# Binding an exposed strand of a CENP-V/GFA protein

An exposed β-strand poses two chemical problems: its backbone needs hydrogen-bond partners, and its side chains need a complementary surface. Our target, a CENP-V/GFA domain-containing protein from Gammaproteobacteria, presents such a strand, with aromatic and charged groups side by side.

Target sequence: MEVKCHCGNIAISVDLPKQVTSCNCSICSRYQTLWAYYAPGDVEISVAENGEQNYCWGDRELEFVRCAHCGCITHYRTVAGEGEAKVAVNFRMVDAELIANIPIRYFNGKELL

Starting minibinder, 63 residues: GLVLDDEFIAEVIGNDYVMYYYYDAENGRYVYEFLFLDEELDLYVDFAVDEDGKLLWVEYKPN

The two are predicted to dock like this:
């Protein structure tokens, strides 16, 4: 399936997730994102002429990406250490009708991160 | 080791140690999941309760 920012400048091709995660930590609560997690090889990302912008936050070295034109938060990447590298895709960009059919799991990032 | 009795469950719910929670549409209720390290057994204890604190399942995982 295709997950796109509002203007279409960033398009992400991934499989339909079984669930999405809502995190209540400070950055995720401000972004209001719904994350689906993938191995890097399961995600295809296309960035057109308007480009992307990044915000790096935290000691986990997370890189949050947004469309440089419309500002949509599209995805973030984890930096591999001992754990698996992951790409989190923001399914808040998907139409509300589709999100309504996907179970939401709430992660207590405020207390656990 | 950790004993998952009513007193312990009430304590962890009251101290906001929830790891994940989700709505179980089939049963019409929220489910709350916790993860603790049992240092005596060197195992993680992964368990879930309903809104009333009733234990729904327990899983033991290697540390």
């Amino acid at each position: 399936m295709e997950v796109k920012c509002h203007c279409g400048n960033i398009a992400i091709s991934v499989d339909l997730p079984k669930q999405v995660t809502s995190c209540n930590c400070s950055i995720c609560s401000r972004y209001q994102t719904l994350w689906a997690y993938y191995a890097p090889g399961d995600v295809e990302i296309s960035v057109a002429e308007n480009g992307e912008q990044n915000y790096c936050w935290g000691d986990r070295e997370l890189e949050f990406v947004r469309c440089a034109h419309c500002g949509c938060i599209t995805h973030y990447r984890t930096v591999a250490g001992e754990g698996e590298a992951k790409v989190a895709v923001n399914f808040r960009m998907v139409d509300a009708e589709l999100i309504a059919n996907i179970p939401i799991r709430y992660f207590n990032g405020k207390e656990l991160l | 080791g950790l004993v998952l009795d009513d007193e312990f469950i009430a304590e962890v719910i009251g101290n906001d140690y929830v790891m994940y929670y989700y709505y179980d549409a089939e049963n019409g209720r929220y489910v709350y999941e916790f993860l603790f390290l049992d240092e005596e057994l060197d195992l993680y204890v992964d368990f879930a309760v309903d809104e009333d604190g009733k234990l729904l399942w327990v899983e033991y995982k290697p540390n």

The site comprises the target's strand residues Ile104, Arg105, Tyr106 and Phe107, loop residue Asn108, and helical residues Glu111 and Leu112. The binder's first strand lies alongside, pairing its backbone at Met19 and Tyr21 with target Asn108 and Tyr106, respectively.

All mutations are in the binder, and each variant is compared with the baseline, the best design so far. The structures and binding effects are computed, and would need confirming by experiment.

## 1. p.Tyr22Trp

Binder Tyr22, in the first strand, grazes target Ile104 and Arg105. Tryptophan is predicted to leave the binder holding less tightly, so the baseline stands. No reliable bound structure emerges to explain the loss.

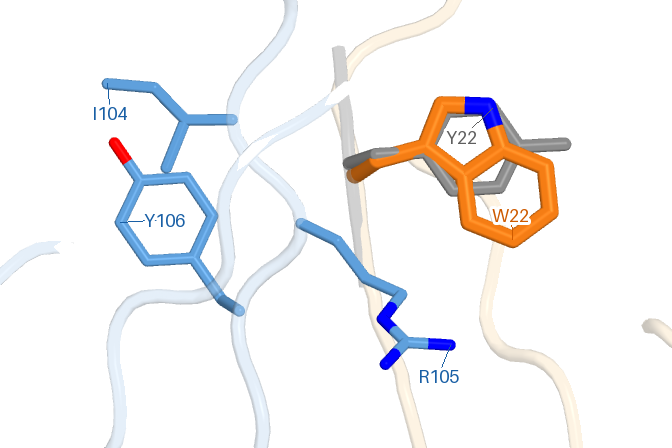
p.Tyr22Trp, with the old side chain gray, the new one orange, and target Ile104, Arg105 and Tyr106 blue. Each close-up shows one of several predicted models, with close polar atoms joined by dashes; the description keeps to bonds found in a majority of the models.

## 2. p.Gly14Glu

Gly14, in the binder's first helix, has no lasting target contact. With glutamate introduced, predicted affinity rises sharply, and this becomes the baseline. Glu14 also stays off the target, but binder Val18 now rests against target Asn108. Replacing flexible glycine may steady the helix and the following loop.

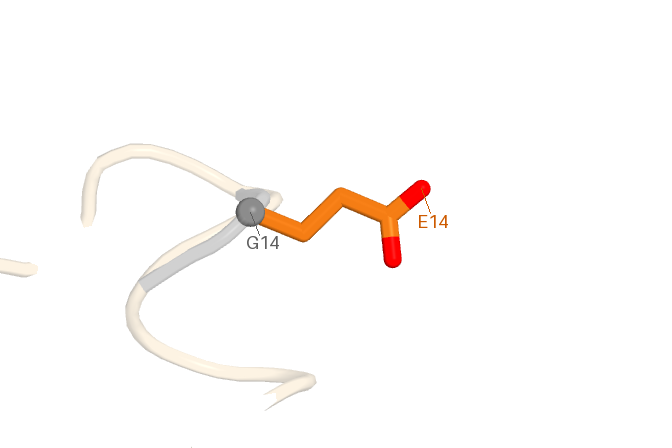
p.Gly14Glu, with no target residue near enough to draw.

## 3. p.Tyr22Trp

Binder Tyr22 still only brushes target Ile104 and Arg105. Relative to the Glu14 baseline, tryptophan improves modelled binding and is kept. Trp22 lies against Arg105, whose flat guanidinium group suits a broad aromatic ring. The reversal from variant 1 suggests that this benefit depends on Glu14.

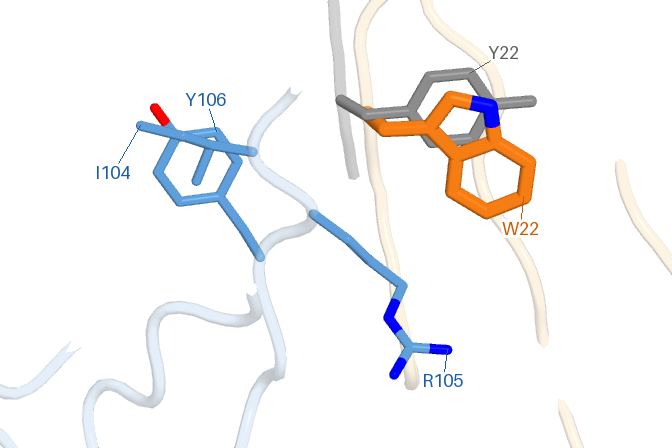
p.Tyr22Trp beside target Ile104, Arg105 and Tyr106.

## 4. p.Tyr17Pro

Binder loop residue Tyr17 lightly touches target Asn108 and Leu112. Proline is expected to leave binding much weaker, and is set aside. Pro17 does pack against target Glu111 and Leu112, so the contacts do not explain the loss.

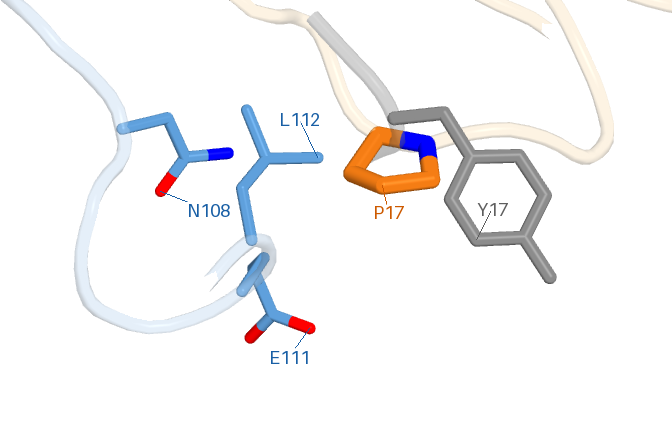
p.Tyr17Pro beside target Asn108, Glu111 and Leu112.

## 5. p.Val18Pro/p.Met19Pro

Binder Val18 touches target Asn108, Met19 lies against target Phe107 and Leu112, and both make backbone hydrogen bonds to Asn108. With two prolines introduced, computed affinity falls steeply, and neither is kept. The binder cannot be placed reliably. Proline lacks an amide hydrogen and restricts the backbone, so the pair plausibly disrupts strand pairing.

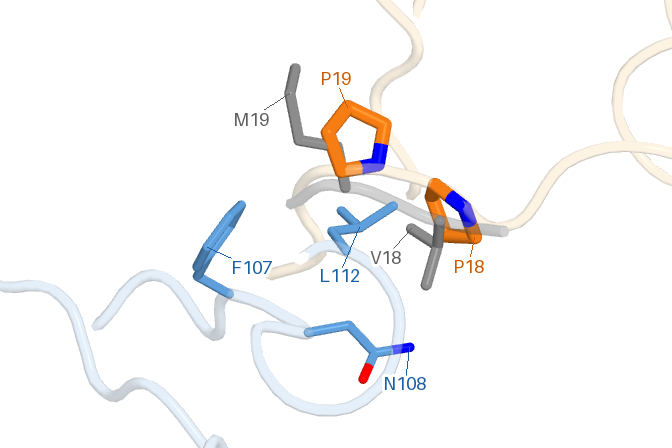
p.Val18Pro/p.Met19Pro near target Phe107, Asn108 and Leu112.

## 6. p.Asp16Leu/p.Val18Leu

Both binder loop residues make backbone hydrogen bonds to target Asn108. Val18 also packs against it, while Asp16 sits near the like-charged target Glu111. Predicted binding deteriorates, and the baseline stays.

Leu16 loses steady contact and Leu18 keeps only the hydrogen bond, although binder Tyr17 now meets target Leu112. The losses at Asn108 may outweigh any relief of charge repulsion.

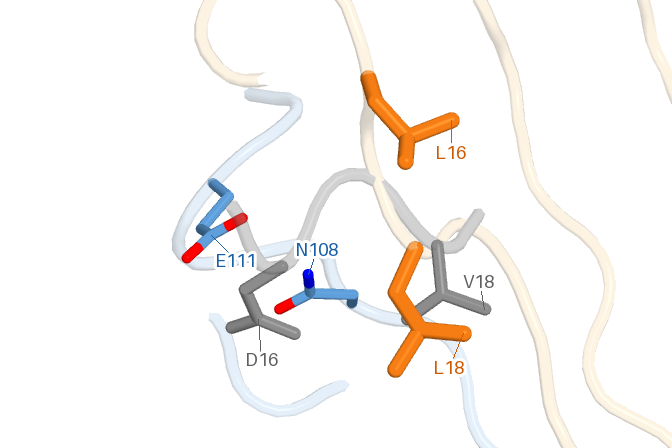
p.Asp16Leu/p.Val18Leu near target Asn108 and Glu111.

## 7. p.Tyr17Phe/p.Tyr20Met

Binder Tyr17 skims target Asn108 and Leu112, while Tyr20, in the first strand, rests on target Arg105 and Phe107. The pair is predicted to loosen binding and is dropped. Phe17 contacts target Glu111, and Met20 retains both partners. Losing the ring at position 20 may matter, but the two effects cannot be separated.

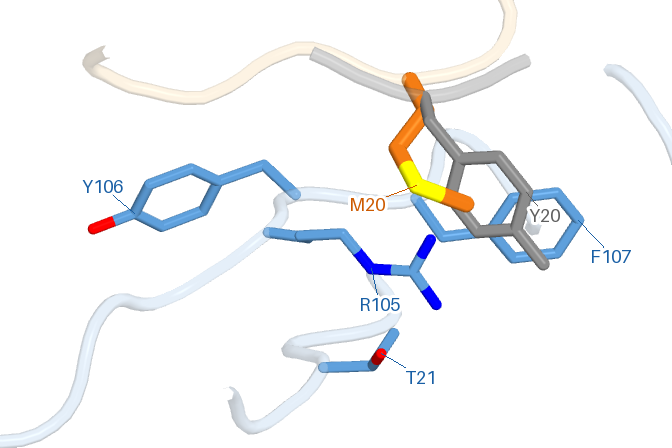
p.Tyr20Met among target Thr21, Arg105, Tyr106 and Phe107.

## 8. p.Met19Val/p.Tyr20Glu

Binder Met19 pairs with target Asn108 and covers Phe107 and Leu112; binder Tyr20 covers Arg105 and Phe107. With both mutations, modelled affinity drops far below the baseline, which stands. No dependable complex emerges. Shortening one side chain and charging its neighbour probably strips nonpolar cover from Phe107.

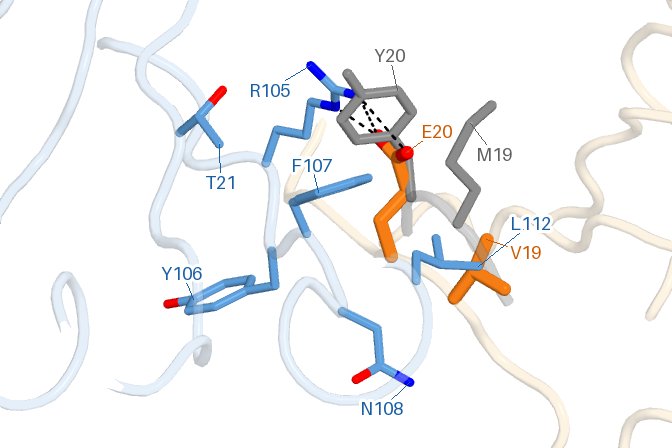
p.Met19Val/p.Tyr20Glu with target Thr21, Arg105, Tyr106, Phe107, Asn108 and Leu112.

## 9. p.Tyr30Trp

Tyr30, in the binder's second strand, makes no consistent target contact. With tryptophan, predicted binding persists about unchanged, so the baseline is retained. Trp30 reaches target Tyr106, showing that an added contact need not bring a net gain.

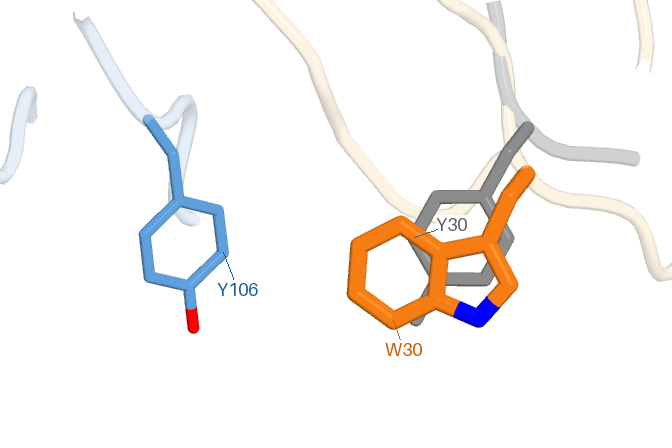
p.Tyr30Trp beside target Tyr106.

## 10. p.Tyr20Gln

Binder Tyr20 spans target Arg105 and Phe107. Glutamine is expected to leave the binder holding far less tightly, and is discarded.

Gln20 touches both partners and even hydrogen-bonds to Arg105. However, binder Met19 loses its packing against Phe107, as does Trp22 against Arg105. The tyrosine ring seems to support its neighbours' contacts.

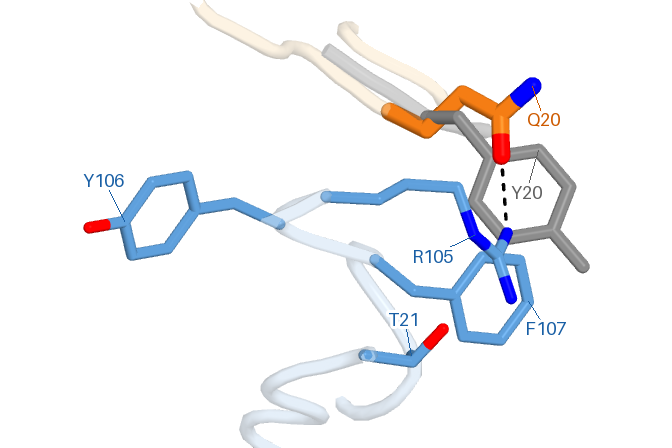
p.Tyr20Gln among target Thr21, Arg105, Tyr106 and Phe107.

## 11. p.Met19Ile/p.Tyr21Leu

Besides pairing with the target backbone, binder Met19 contacts target Phe107 and Leu112, and binder Tyr21 contacts Tyr106. With both replaced, computed affinity falls sharply, and the baseline remains. The bound arrangement is uncertain. Both replacements are hydrophobic, which suggests that shape matters at one or both positions.

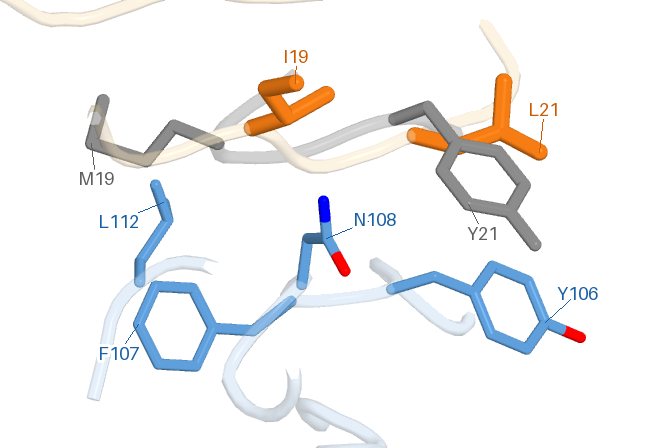
p.Met19Ile/p.Tyr21Leu laid onto the earlier design's pose, with target Tyr106, Phe107, Asn108 and Leu112.

## 12. p.Tyr20Glu

Binder Tyr20, lying against target Arg105 and Phe107, now becomes glutamate on its own. Relative to the baseline, predicted binding deteriorates greatly, and tyrosine stays. No trustworthy placement results. Any attraction to Arg105 apparently cannot replace the ring's packing, consistent with the glutamine result.

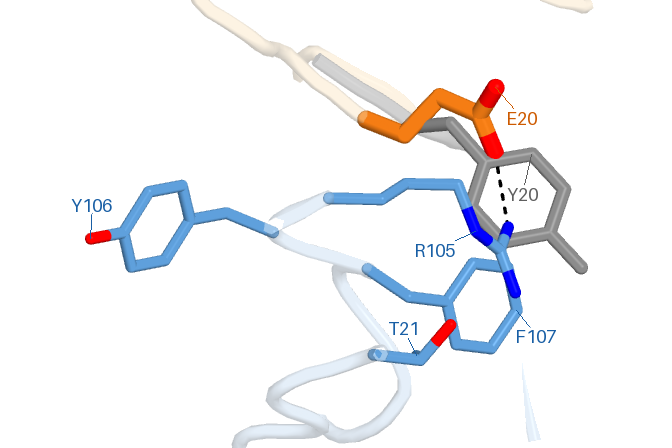
p.Tyr20Glu among target Thr21, Arg105, Tyr106 and Phe107.

## 13. p.Phe36Ile

Phe36, in the binder's second strand, has no stable target contact. Isoleucine is predicted to tighten binding and joins the baseline. Ile36 has no stable contact either, so the benefit may be indirect, perhaps through the binder's own packing.

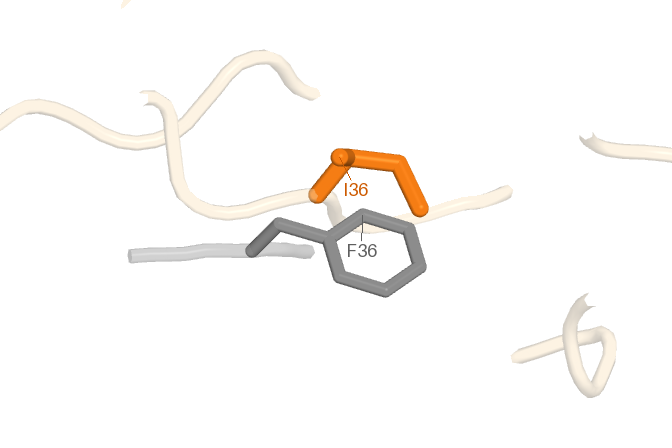
p.Phe36Ile, with no target residue close enough to show.

## 14. p.Tyr17Pro

In this baseline, binder Tyr17 touches target Glu111 and hydrogen-bonds to it. With proline introduced, modelled affinity holds roughly steady, and the mutation is not adopted.

Pro17 gives up the hydrogen bond and packs against target Glu111 and Leu112. These are its contacts in variant 4 too, so Ile36 appears to make proline tolerable in a way the contacts do not reveal.

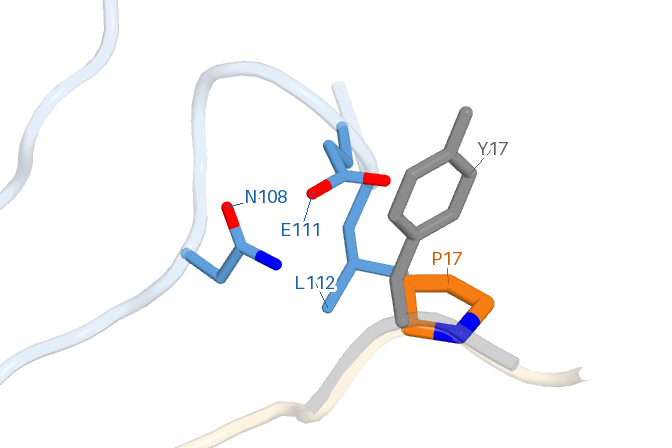
p.Tyr17Pro near target Asn108, Glu111 and Leu112.

## 15. p.Tyr17Pro/p.Tyr30Trp

Binder Tyr17 engages target Glu111, while Tyr30 has no regular target partner. Relative to the baseline, predicted binding improves, and both mutations are carried forward.

Pro17 meets target Glu111 and Leu112, and Trp30 meets Tyr106. Neither helps alone, although Trp30 is tested singly only before Ile36 is present. Holding the target's helix and strand together may make the contacts reinforce each other.

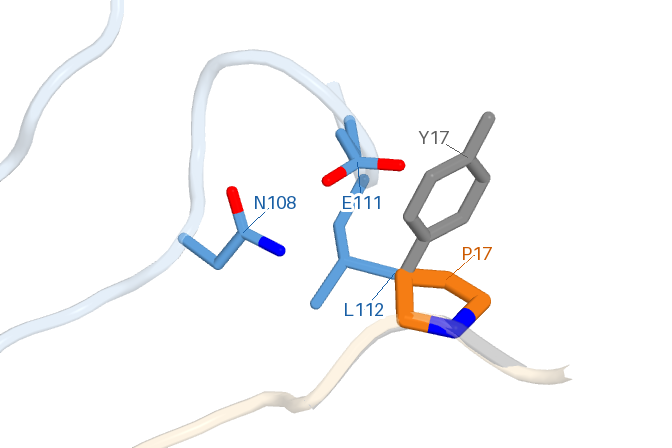
p.Tyr17Pro from this pair, with target Asn108, Glu111 and Leu112.

## 16. p.Pro17Thr

Binder Pro17 sits against target Glu111 and Leu112. Threonine is expected to leave binding much weaker, so proline stays. Thr17 keeps the same partners, which leaves the loss unexplained by contacts. In this background, the loop may depend on proline's rigidity.

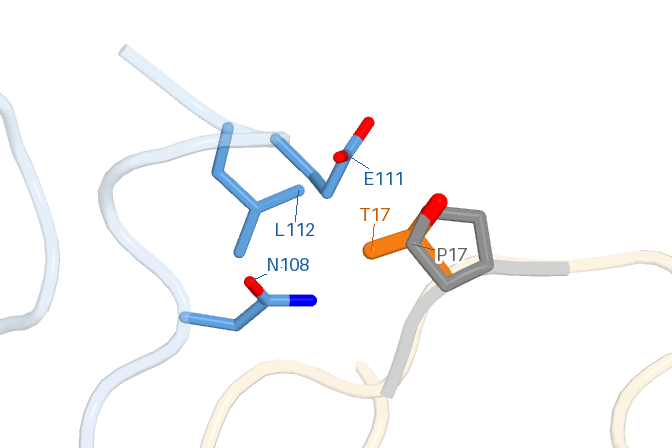
p.Pro17Thr beside target Asn108, Glu111 and Leu112.

## What this target wants from a binder

The best design is variant 15, carrying p.Gly14Glu/p.Tyr17Pro/p.Tyr22Trp/p.Tyr30Trp/p.Phe36Ile. It is predicted to bind far better than the start, and its interface is modelled with confidence.

Final sequence: GLVLDDEFIAEVIENDPVMYYWYDAENGRWVYEFLILDEELDLYVDFAVDEDGKLLWVEYKPN

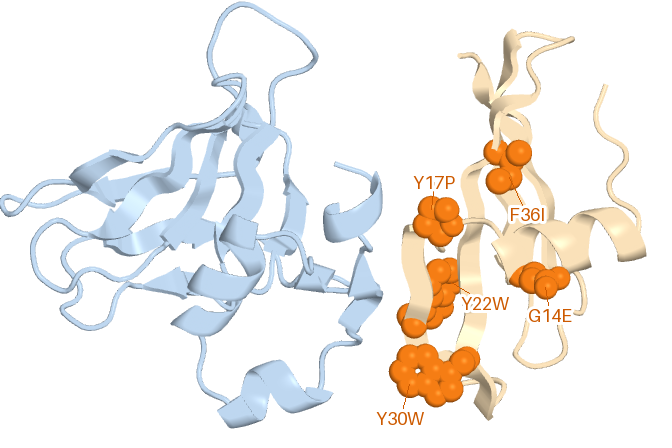
The final complex, with the target pale blue, the binder pale orange, and side chains that differ from the start as orange spheres.

The predictions favor a binder strand that pairs with target Asn108 and Tyr106 through positions 19 and 21, supported by a backbone hydrogen bond from Val18 to Asn108. They favor tyrosine at 20, spanning target Arg105 and Phe107. Flexible, nonpolar Met19 covers target Phe107 and Leu112, and aromatic Tyr21 covers Tyr106, though these two are only changed in pairs.

Other preferences depend on context. Binder Trp22 against target Arg105 is favored once Glu14 is present, and Pro17 with Trp30 is favored in the Ile36 background. Glu14 and Ile36 each improve predicted binding without steady target contact.

The predictions disfavor glutamine or glutamate at 20, prolines together at 18 and 19, leucines together at 16 and 18, and the tested pairs that put a β-branched residue at 19.